The target was a pyrin domain-containing protein from Notothenioidei.

Target sequence: MDKRKAVKRMLSNLTMPNFANFCDELVHRKKEPRVARNRVEGKSFLEITEVLISTYNETGAVEVAAEVLNEIECNKEAAQLCKTSGAVGCGIHS

Starting antibody Fv, with heavy (HC) and light (LC) chains each numbered sequentially: VH: QVQLVQSGAEVKKPGSSVKVSCKASGGGFKYSYISWVRQAPGQGLEWMGGINLPNETINYAQKFQGRVTITADESTSTAYMELSSLRSEDTAVYYCARSMQGFLHFEFWGQGTLVTVSS VL: DIQMTQSPSSLSASVGDRVTITCRASQSITEALNWYQQKPGKAPKLLIYAADLLQSGVPSRFSGSGSGTDFTLTISSLQPEDFATYYCQQVYSSTLTFGQGTKVEIK

Computed backbone of the complex, before any changes:
């Protein structure tokens, strides 16, 4: 599955609370490039997919999304994203 | 297992009301969106309305506004749809359908409830 | 409400054929479009969500495409069990609407 489609699939399957937590954690990342709150607030799952791709490119979007998912304790979703995108070792942090 | 079990078939007179129940199992009811969809004999699917349980928002299709009431009881994990002022063209199978995610896609459907409106 | 128009209303095809069903929205719905299959006497079954995402357990011969106003469901090699009616549904607006359906008959 291509990386954009994998990110879209992941976001589309988050519960409403988990989607809100994902967006909040995304804007609070300290590592550049950062996502401003106005790019996520009130946006649909489809729009957040495009924010991730445009900010981090396809490979970076998968890596950032997996990191954010693990930060909000959505570890199963992070593992599934890495699996469906074909990214080996993504979402693993020691 | 996620299941939706609906109340049984009903025969109604024109001008009366019907209330169909939809009991959800498998947990997570409070995170669900529940839709009501009907299908008249030989016809297509018609969305009637839905309830977003996380924020308690209810929306109705324009065609049914004023005749349909959707409610839910979280303590019994049961959604209800009431249709008033019944006419013969309201004869249909009524389905409930459930989405568990913020992006609505209705993975789980009830078995359907046949409502027959005849004099 | 956003109107969804499917074409064709019905079709007949042979096992192994490629089948294409289209769905047109009266305004842009981005990718907020789902596809369902319904067999006689059964509740609908979700096939595709968000225009092109295959639901778990659905055979890979089913695929979706499109964005904006024009959407397509494709069955790459029609099987006997694919005899059914297919519906699109937009979930973009607060009022969710279905297309009128496309009946697929196997010769």
């Amino acid at each position: 599955m291509d990386k954009r489609k994998a990110v879209k699939r992941m976001l589309s399957n988050l519960t409403m609370p988990n989607f809100a937590n994902f967006c909040d954690e995304l804007v609070h990342r300290k590592k550049e490039p950062r996502v401003a709150r106005n790019r996520v607030e009130g946006k649909s799952f489809l729009e957040i997919t495009e924010v991730l791709i445009s900010t981090y490119n396809e490979t970076g979007a998968v890596e950032v999304a997996a990191e954010v998912l693990n930060e909000i304790e959505c570890n199963k979703e992070a593992a599934q994203l890495c699996k469906t995108s074909g990214a080996v070792g993504c979402g693993i942090h020691s | 297992q996620v299941q939706l079990v609906q109340s049984g078939a009903e025969v109604k007179k024109p001008g009366s009301s019907v209330k169909v129940s939809c009991k959800a199992s498998g947990g997570g009811f409070k995170y669900s969106y529940i839709s009501w969809v009907r299908q008249a004999p030989g016809q297509g699917l018609e969305w009637m309305g839905g309830i977003n349980l996380p924020n308690e928002t209810i929306n109705y299709a324009q065609k049914f506004q004023g005749r349909v009431t959707i409610t839910a009881d979280e303590s019994t994990s049961t959604a209800y749809m009431e249709l008033s002022s019944l006419r013969s063209e309201d004869t249909a199978v009524y389905y409930c359908a459930r989405s568990m995610q913020g992006f609505l896609h209705f993975e789980f459907w009830g078995q359907g409830t046949l409502v027959t409106v005849s004099s | 409400d956003i109107q969804m128009t499917q074409s064709p209303s019905s079709l007949s095809a042979s096992v192994g054929d490629r089948v294409t069903i289209t769905c047109r929205a009266s305004q842009s719905i981005t990718e907020a479009l789902n596809w369902y299959q319904q067999k006689p006497g059964k509740a609908p079954k979700l096939l595709i969500y968000a225009a092109d995402l295959l639901q778990s357990g659905v055979p890979s011969r089913f695929s979706g495409s499109g964005s904006g106003t024009d959407f397509t469901l494709t069955i790459s090699s029609l099987q006997p069990e694919d005899f059914a009616t297919y519906y699109c549904q937009q979930v973009y607006s607060s009022t969710l609407t279905f297309g009128q359906g496309t009946k697929v008959e196997i010769k």

All structures and binding outcomes below were predicted by computer, and none was measured.

## Round 1

The predicted verdict on HC G102->R with LC L53->F was greatly reduced binding. HC G102, in CDR-H3, had shared a backbone hydrogen bond with target L14, while LC L53, in CDR-L2, had rested against target K5, K8 and R9. The variant could not be placed reliably. Both edits added bulk and may have crowded the interface, but their effects could not be separated.

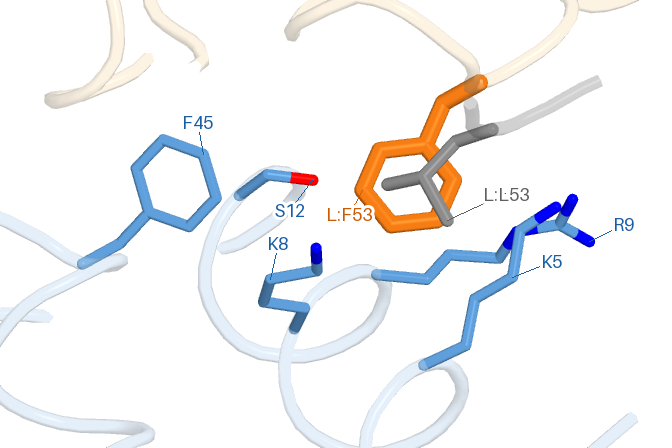
LC L53->F near target K5, K8, R9, S12 and F45, with the old side chain gray, the new one orange and target residues blue. Throughout, dashed lines are the polar contacts of just the one model drawn; the text counts only contacts that most of the models share.

## Round 2

The LC D52->W variant was predicted to bind far more weakly than the working design. This CDR-L2 aspartate had formed a salt bridge with target K8 and lain against target K5, to which it also made a backbone hydrogen bond. No dependable binding geometry emerged with tryptophan. A large neutral ring was presumably a poor substitute for a small negative group beside the lysines.

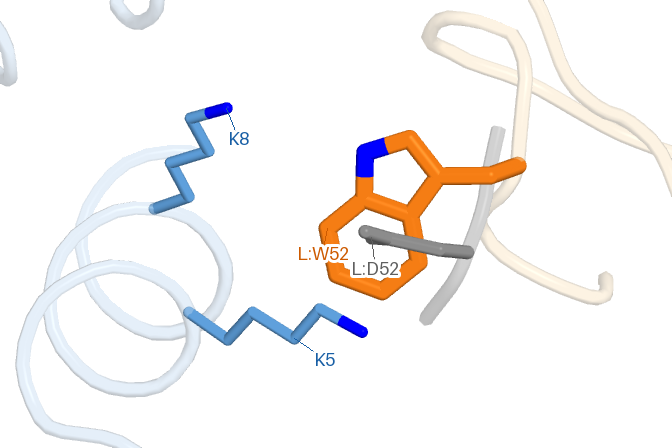
LC D52->W beside target K5 and K8.

## Round 3

With LC Y49->W, the binder was expected to bind much worse. The framework tyrosine had hydrogen-bonded to target R9 and N13. Tryptophan instead met target S12 and F45, and the binder shifted. HC F103 reached target L46 and LC L53 reached target F45, but HC Y31, P54 and Q101 lost touch with target P17, M16 and N13, respectively. The larger ring, lacking tyrosine's hydroxyl, apparently could not maintain the original alignment.

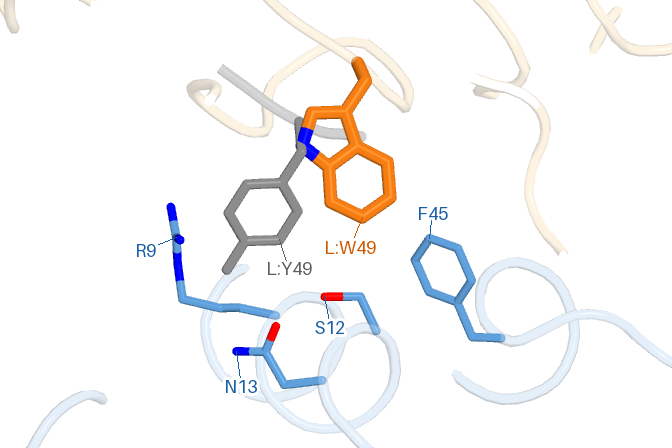
LC Y49->W among target R9, S12, N13 and F45.

## Round 4

When the binder took on HC F103->V and LC L53->T, its predicted engagement was severely impaired. HC F103, in CDR-H3, had lain against target S12 and F45, and LC L53 against target K5, K8 and R9. The model gave no trustworthy complex. Both replacements were shorter and branched close to the backbone, so either may have failed to reach its partners.

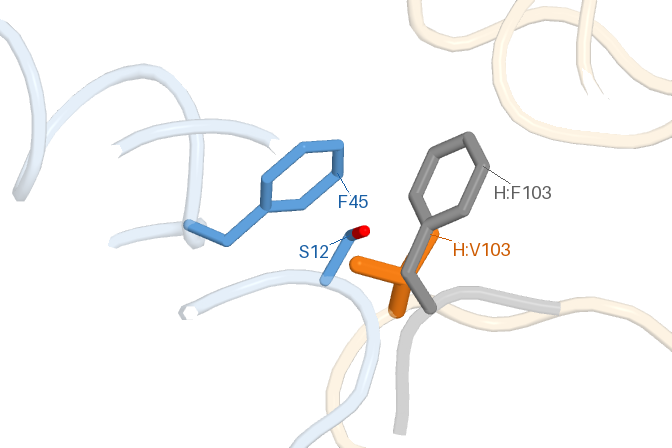
HC F103->V next to target S12 and F45.

## Round 5

For LC D52->Y, the computed verdict was sharply reduced binding. The binder's placement became uncertain, leaving no new contacts to interpret. Tyrosine can hydrogen-bond through its hydroxyl, but it lacks the charge that had paired aspartate with target K8. As with tryptophan, lost charge and added bulk were both plausible causes.

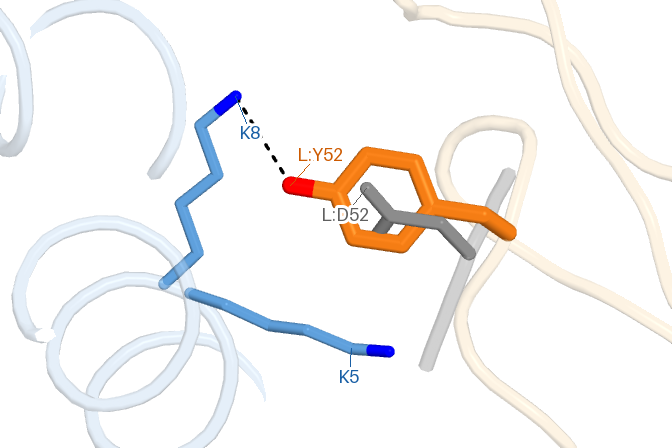
LC D52->Y beside target K5 and K8.

## Round 6

Binding of the LC D52->V variant was modelled as much weaker than that of the working design. The contacts with target K5 and K8 gave way to a poorly defined complex. Because valine is close to aspartate in size, bulk alone seemed an unlikely explanation for the results here. The missing carboxylate was the common feature.

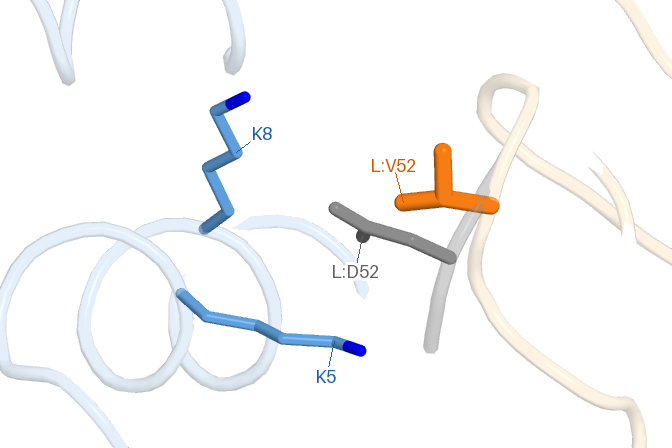
LC D52->V beside target K5 and K8.

## Round 7

Given LC L53->G, the binder was predicted to bind far worse, and no credible arrangement on the target was found. Lysine and arginine have long hydrocarbon stems beneath their charged tips, so leucine can fit against residues such as target K5, K8 and R9. Glycine removed that nonpolar surface and may also have loosened the loop.

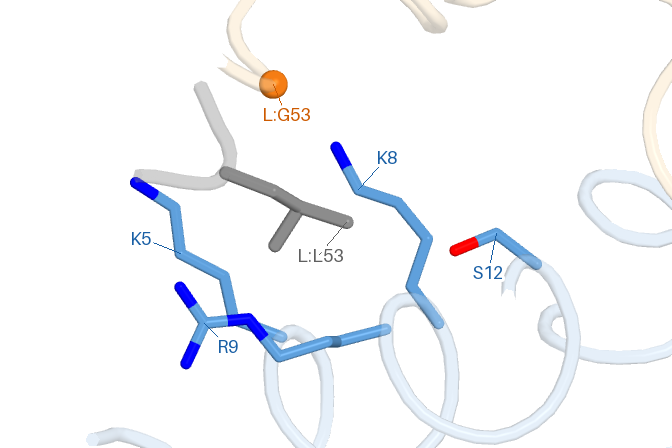
LC L53->G near target K5, K8, R9 and S12.

## Round 8

With LC E31->Y and LC S56->E, modelled engagement was heavily impaired. LC E31, in CDR-L1, had formed salt bridges with target R4 and K8 and touched target L46; tyrosine kept only the L46 contact. LC S56, in CDR-L2, had grazed target R9, whereas glutamate found no stable partner. LC Y49 exchanged its hydrogen bond to target R9 for one to S12, and HC Q101 left target L14. The lost salt bridges were a plausible cause, although neither edit was tested alone.

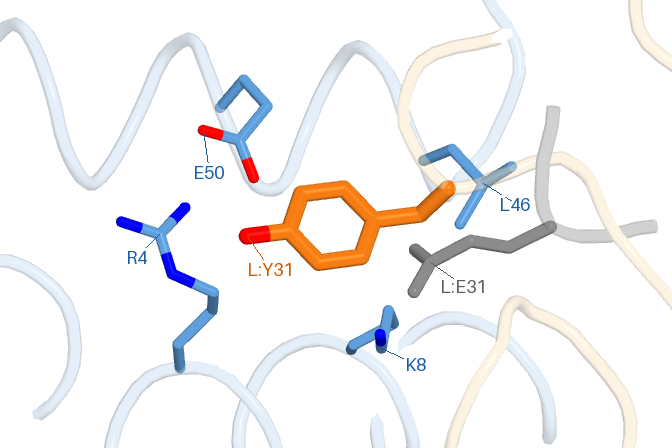
LC E31->Y with target R4, K8, L46 and E50.

## Round 9

The prediction for LC D52->I was a steep reduction in binding. The variant had no well-defined position on the target. Isoleucine could in principle lie along the stem of target K5, but it could not form a salt bridge with target K8. This strengthened the inference that the site required negative charge.

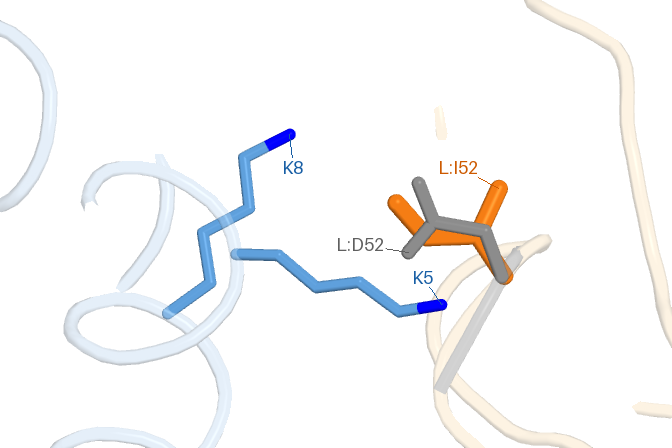
LC D52->I beside target K5 and K8.

## Round 10

The variant combining HC Q101->Y and LC D52->Y had far weaker predicted binding than the working design. HC Q101, in CDR-H3, had touched target N13 and L14, but the new complex was too uncertain to show what tyrosine did there. LC D52->Y, which removed the charge facing target K8, had produced a large loss by itself in round 5, so little could be learned about the HC edit.

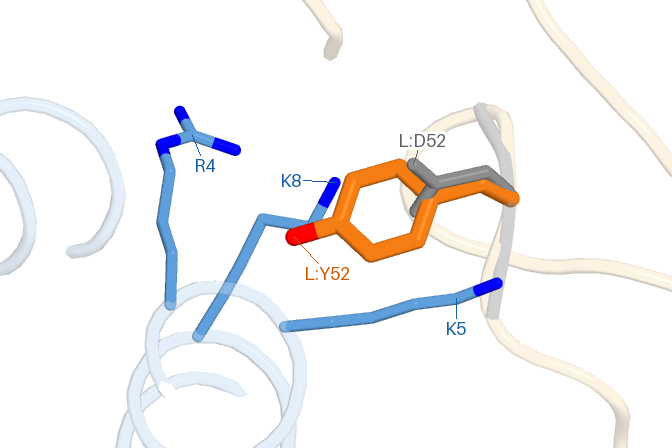
LC D52->Y near target R4, K5 and K8, with the variant superimposed on the earlier design's pose.

## Round 11

Once LC E31->S and LC L54->V were made, the binder was expected to bind much worse. Serine retained the contact with target L46 but lost the salt bridges to target R4 and K8. Valine, in CDR-L2, kept leucine's backbone hydrogen bond to target R9, while LC Y49 lost its own bond to that arginine. A large and a small neutral residue at LC 31 had now both accompanied large losses, implicating charge, though each came with a second edit.

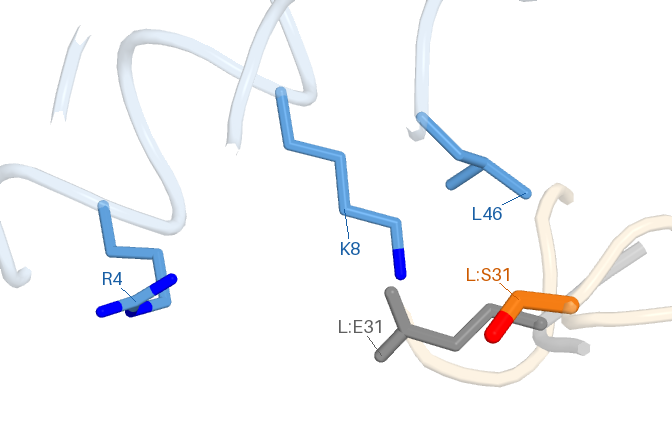
LC E31->S with target R4, K8 and L46.

## Round 12

When the binder took on LC L54->P, its predicted engagement was essentially preserved, and the working design was retained. Proline made no lasting target contact, and the hydrogen bonds from both the LC 54 backbone and LC Y49 to target R9 disappeared. These bonds therefore seemed dispensable, making the lost salt bridges a likelier explanation for rounds 8 and 11.

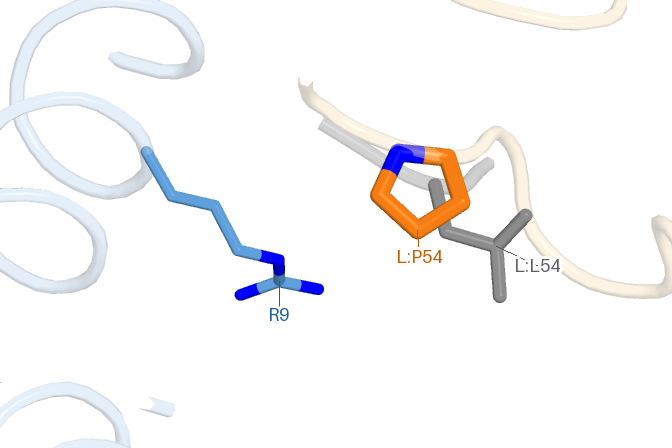
LC L54->P next to target R9.

## Round 13

The modelled verdict on LC A50->Y was greatly diminished binding. The CDR-L2 alanine had made a backbone hydrogen bond to target K8, and with tyrosine the binder could not be positioned with any certainty. A backbone that approaches the target so closely may leave too little room for an aromatic ring.

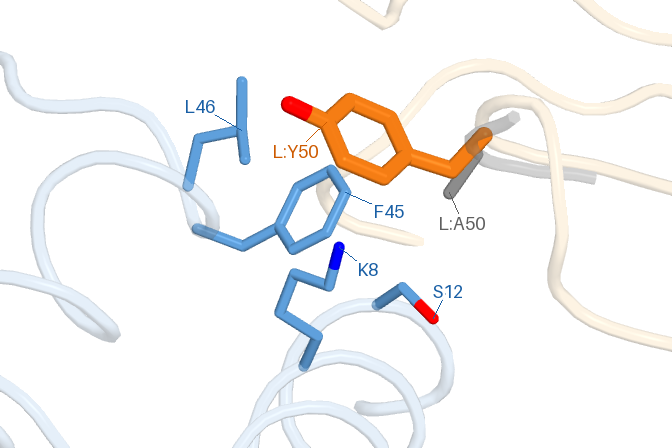
LC A50->Y among target K8, S12, F45 and L46.

## Round 14

For LC L53->F alone, computed binding was far weaker than that of the working design. Leucine's fit against target K5, K8 and R9 was replaced by an unresolved complex. This edit was thus enough to account for round 1, leaving the effect of HC G102->R unknown. Taken with the glycine result, it suggested that the site needed a particular size and shape as well as nonpolar character.

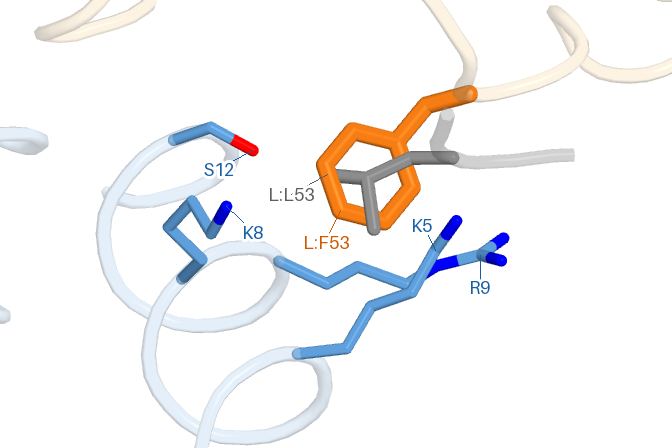
LC L53->F near target K5, K8, R9 and S12.

## Round 15

With HC P54->F, the binder was predicted to bind better, and this variant became the working design. The CDR-H2 proline had touched only target M16, whereas phenylalanine reached both M16 and P17. Methionine and proline offer nonpolar surfaces well suited to an aromatic ring, and covering more of this patch probably explained the gain.

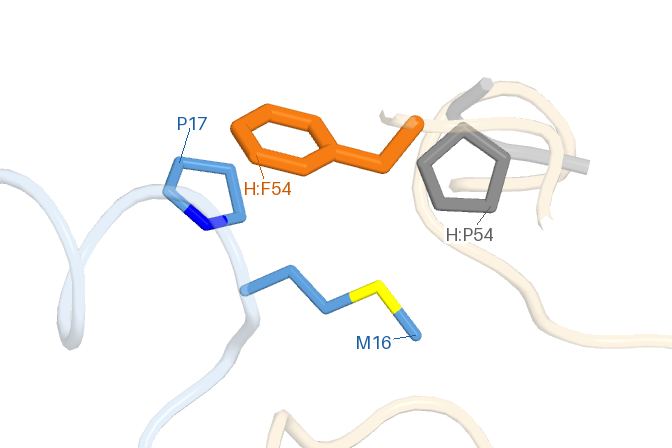
HC P54->F against target M16 and P17.

## Round 16

After HC Q101->K, engagement was expected to be about the same, and the edit was not carried forward. Lysine kept glutamine's contact with target N13 but not with L14, and LC L54 lost its backbone hydrogen bond to target R9. The position appeared to tolerate another long, flexible side chain, with no evident benefit from positive charge.

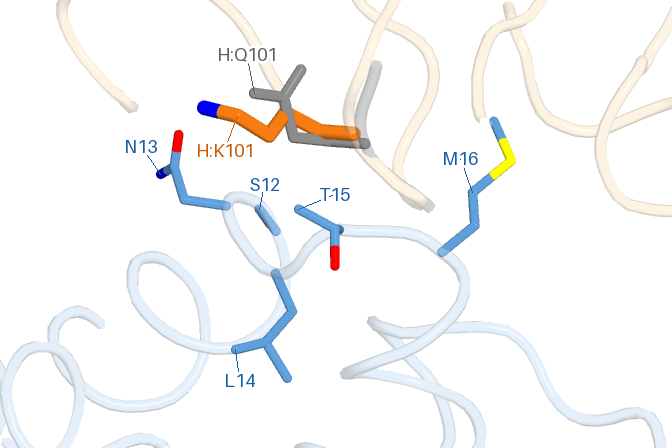
HC Q101->K beside target S12, N13, L14, T15 and M16.

## Round 17

The predicted verdict on HC F103->D with HC F106->L was improved binding, and both edits entered the working design. Aspartate kept phenylalanine's contacts with target S12 and F45 and added a hydrogen bond to S12. HC 106, also in CDR-H3, had no persistent target contact before or after. Elsewhere, HC F54 reached target A20 and LC A50 settled against target K8, while HC Q101 and G102 released target L14. A carboxylate is a good partner for a serine hydroxyl, but the gain could also have reflected an indirect effect of HC L106 on the loop.

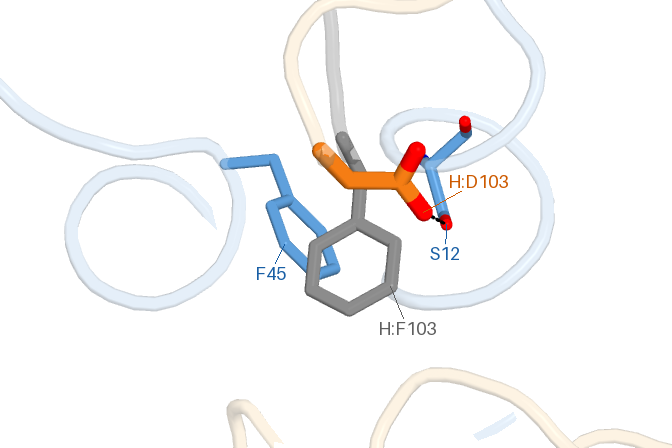
HC F103->D next to target S12 and F45.

## Round 18

The variant with HC S32->P and HC D103->N was predicted to bind more weakly than the working design and was set aside. HC 32, in CDR-H1, only brushed target M16 in either form. Asparagine held neither of aspartate's partners, target S12 and F45. HC M100 moved against target N13, L14 and T15, but HC Y31, F54 and Q101 lost target P17, A20 and N13, respectively. The neutral amide may have anchored the loop less well, or proline may have reshaped CDR-H1.

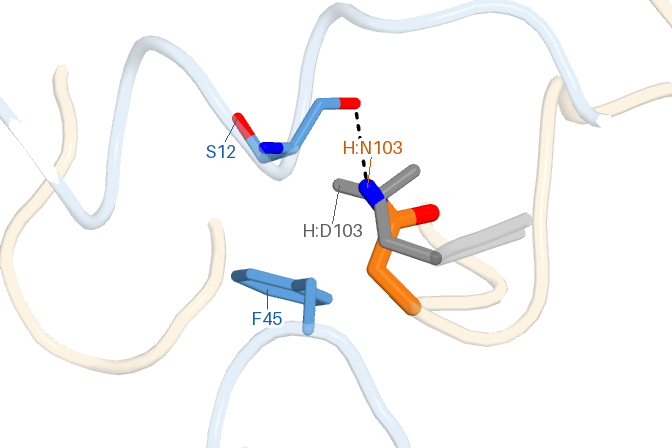
HC D103->N next to target S12 and F45.

## Final design

The best design was that of round 17, carrying HC P54->F, F103->D and F106->L with an unchanged LC. Its interface was modelled with confidence, and its predicted binding was far stronger than that of the starting design.

Final sequence: VH: QVQLVQSGAEVKKPGSSVKVSCKASGGGFKYSYISWVRQAPGQGLEWMGGINLFNETINYAQKFQGRVTITADESTSTAYMELSSLRSEDTAVYYCARSMQGDLHLEFWGQGTLVTVSS VL: DIQMTQSPSSLSASVGDRVTITCRASQSITEALNWYQQKPGKAPKLLIYAADLLQSGVPSRFSGSGSGTDFTLTISSLQPEDFATYYCQQVYSSTLTFGQGTKVEIK

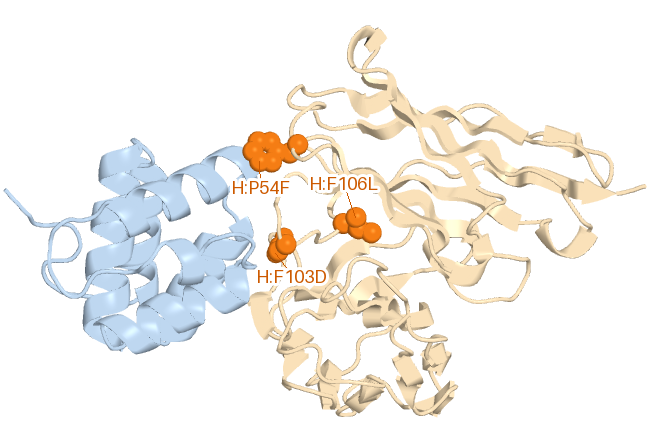
The final complex, with the target pale blue, the binder pale orange and side chains that differ from the start as orange spheres.

## What the predictions favored

Against the basic helix bearing target R4, K5, K8 and R9, the predictions favored acidic residues and a close fit. The clearest preference was for aspartate at LC 52, facing target K8, with glutamate at LC 31, facing target R4 and K8, supported only by paired edits. LC 53 favored leucine against the target's lysine and arginine stems, LC 50 a small alanine, and LC 49 tyrosine, hydrogen-bonded to target N13. Hydrogen bonds to target R9 appeared optional.

On the HC side, the predictions favored phenylalanine at HC 54 over target M16, P17 and A20, with HC Y31 also resting on P17. Aspartate at HC 103, bonded to target S12, was favored in combination with HC L106. HC 101 accepted either glutamine or lysine.

The changes to avoid, on this computed evidence, were neutralizing the LC acids, enlarging LC 49, 50 or 53, and removing the side chain at LC 53. Added aromatic bulk improved predicted binding only at the nonpolar patch around target M16 and P17.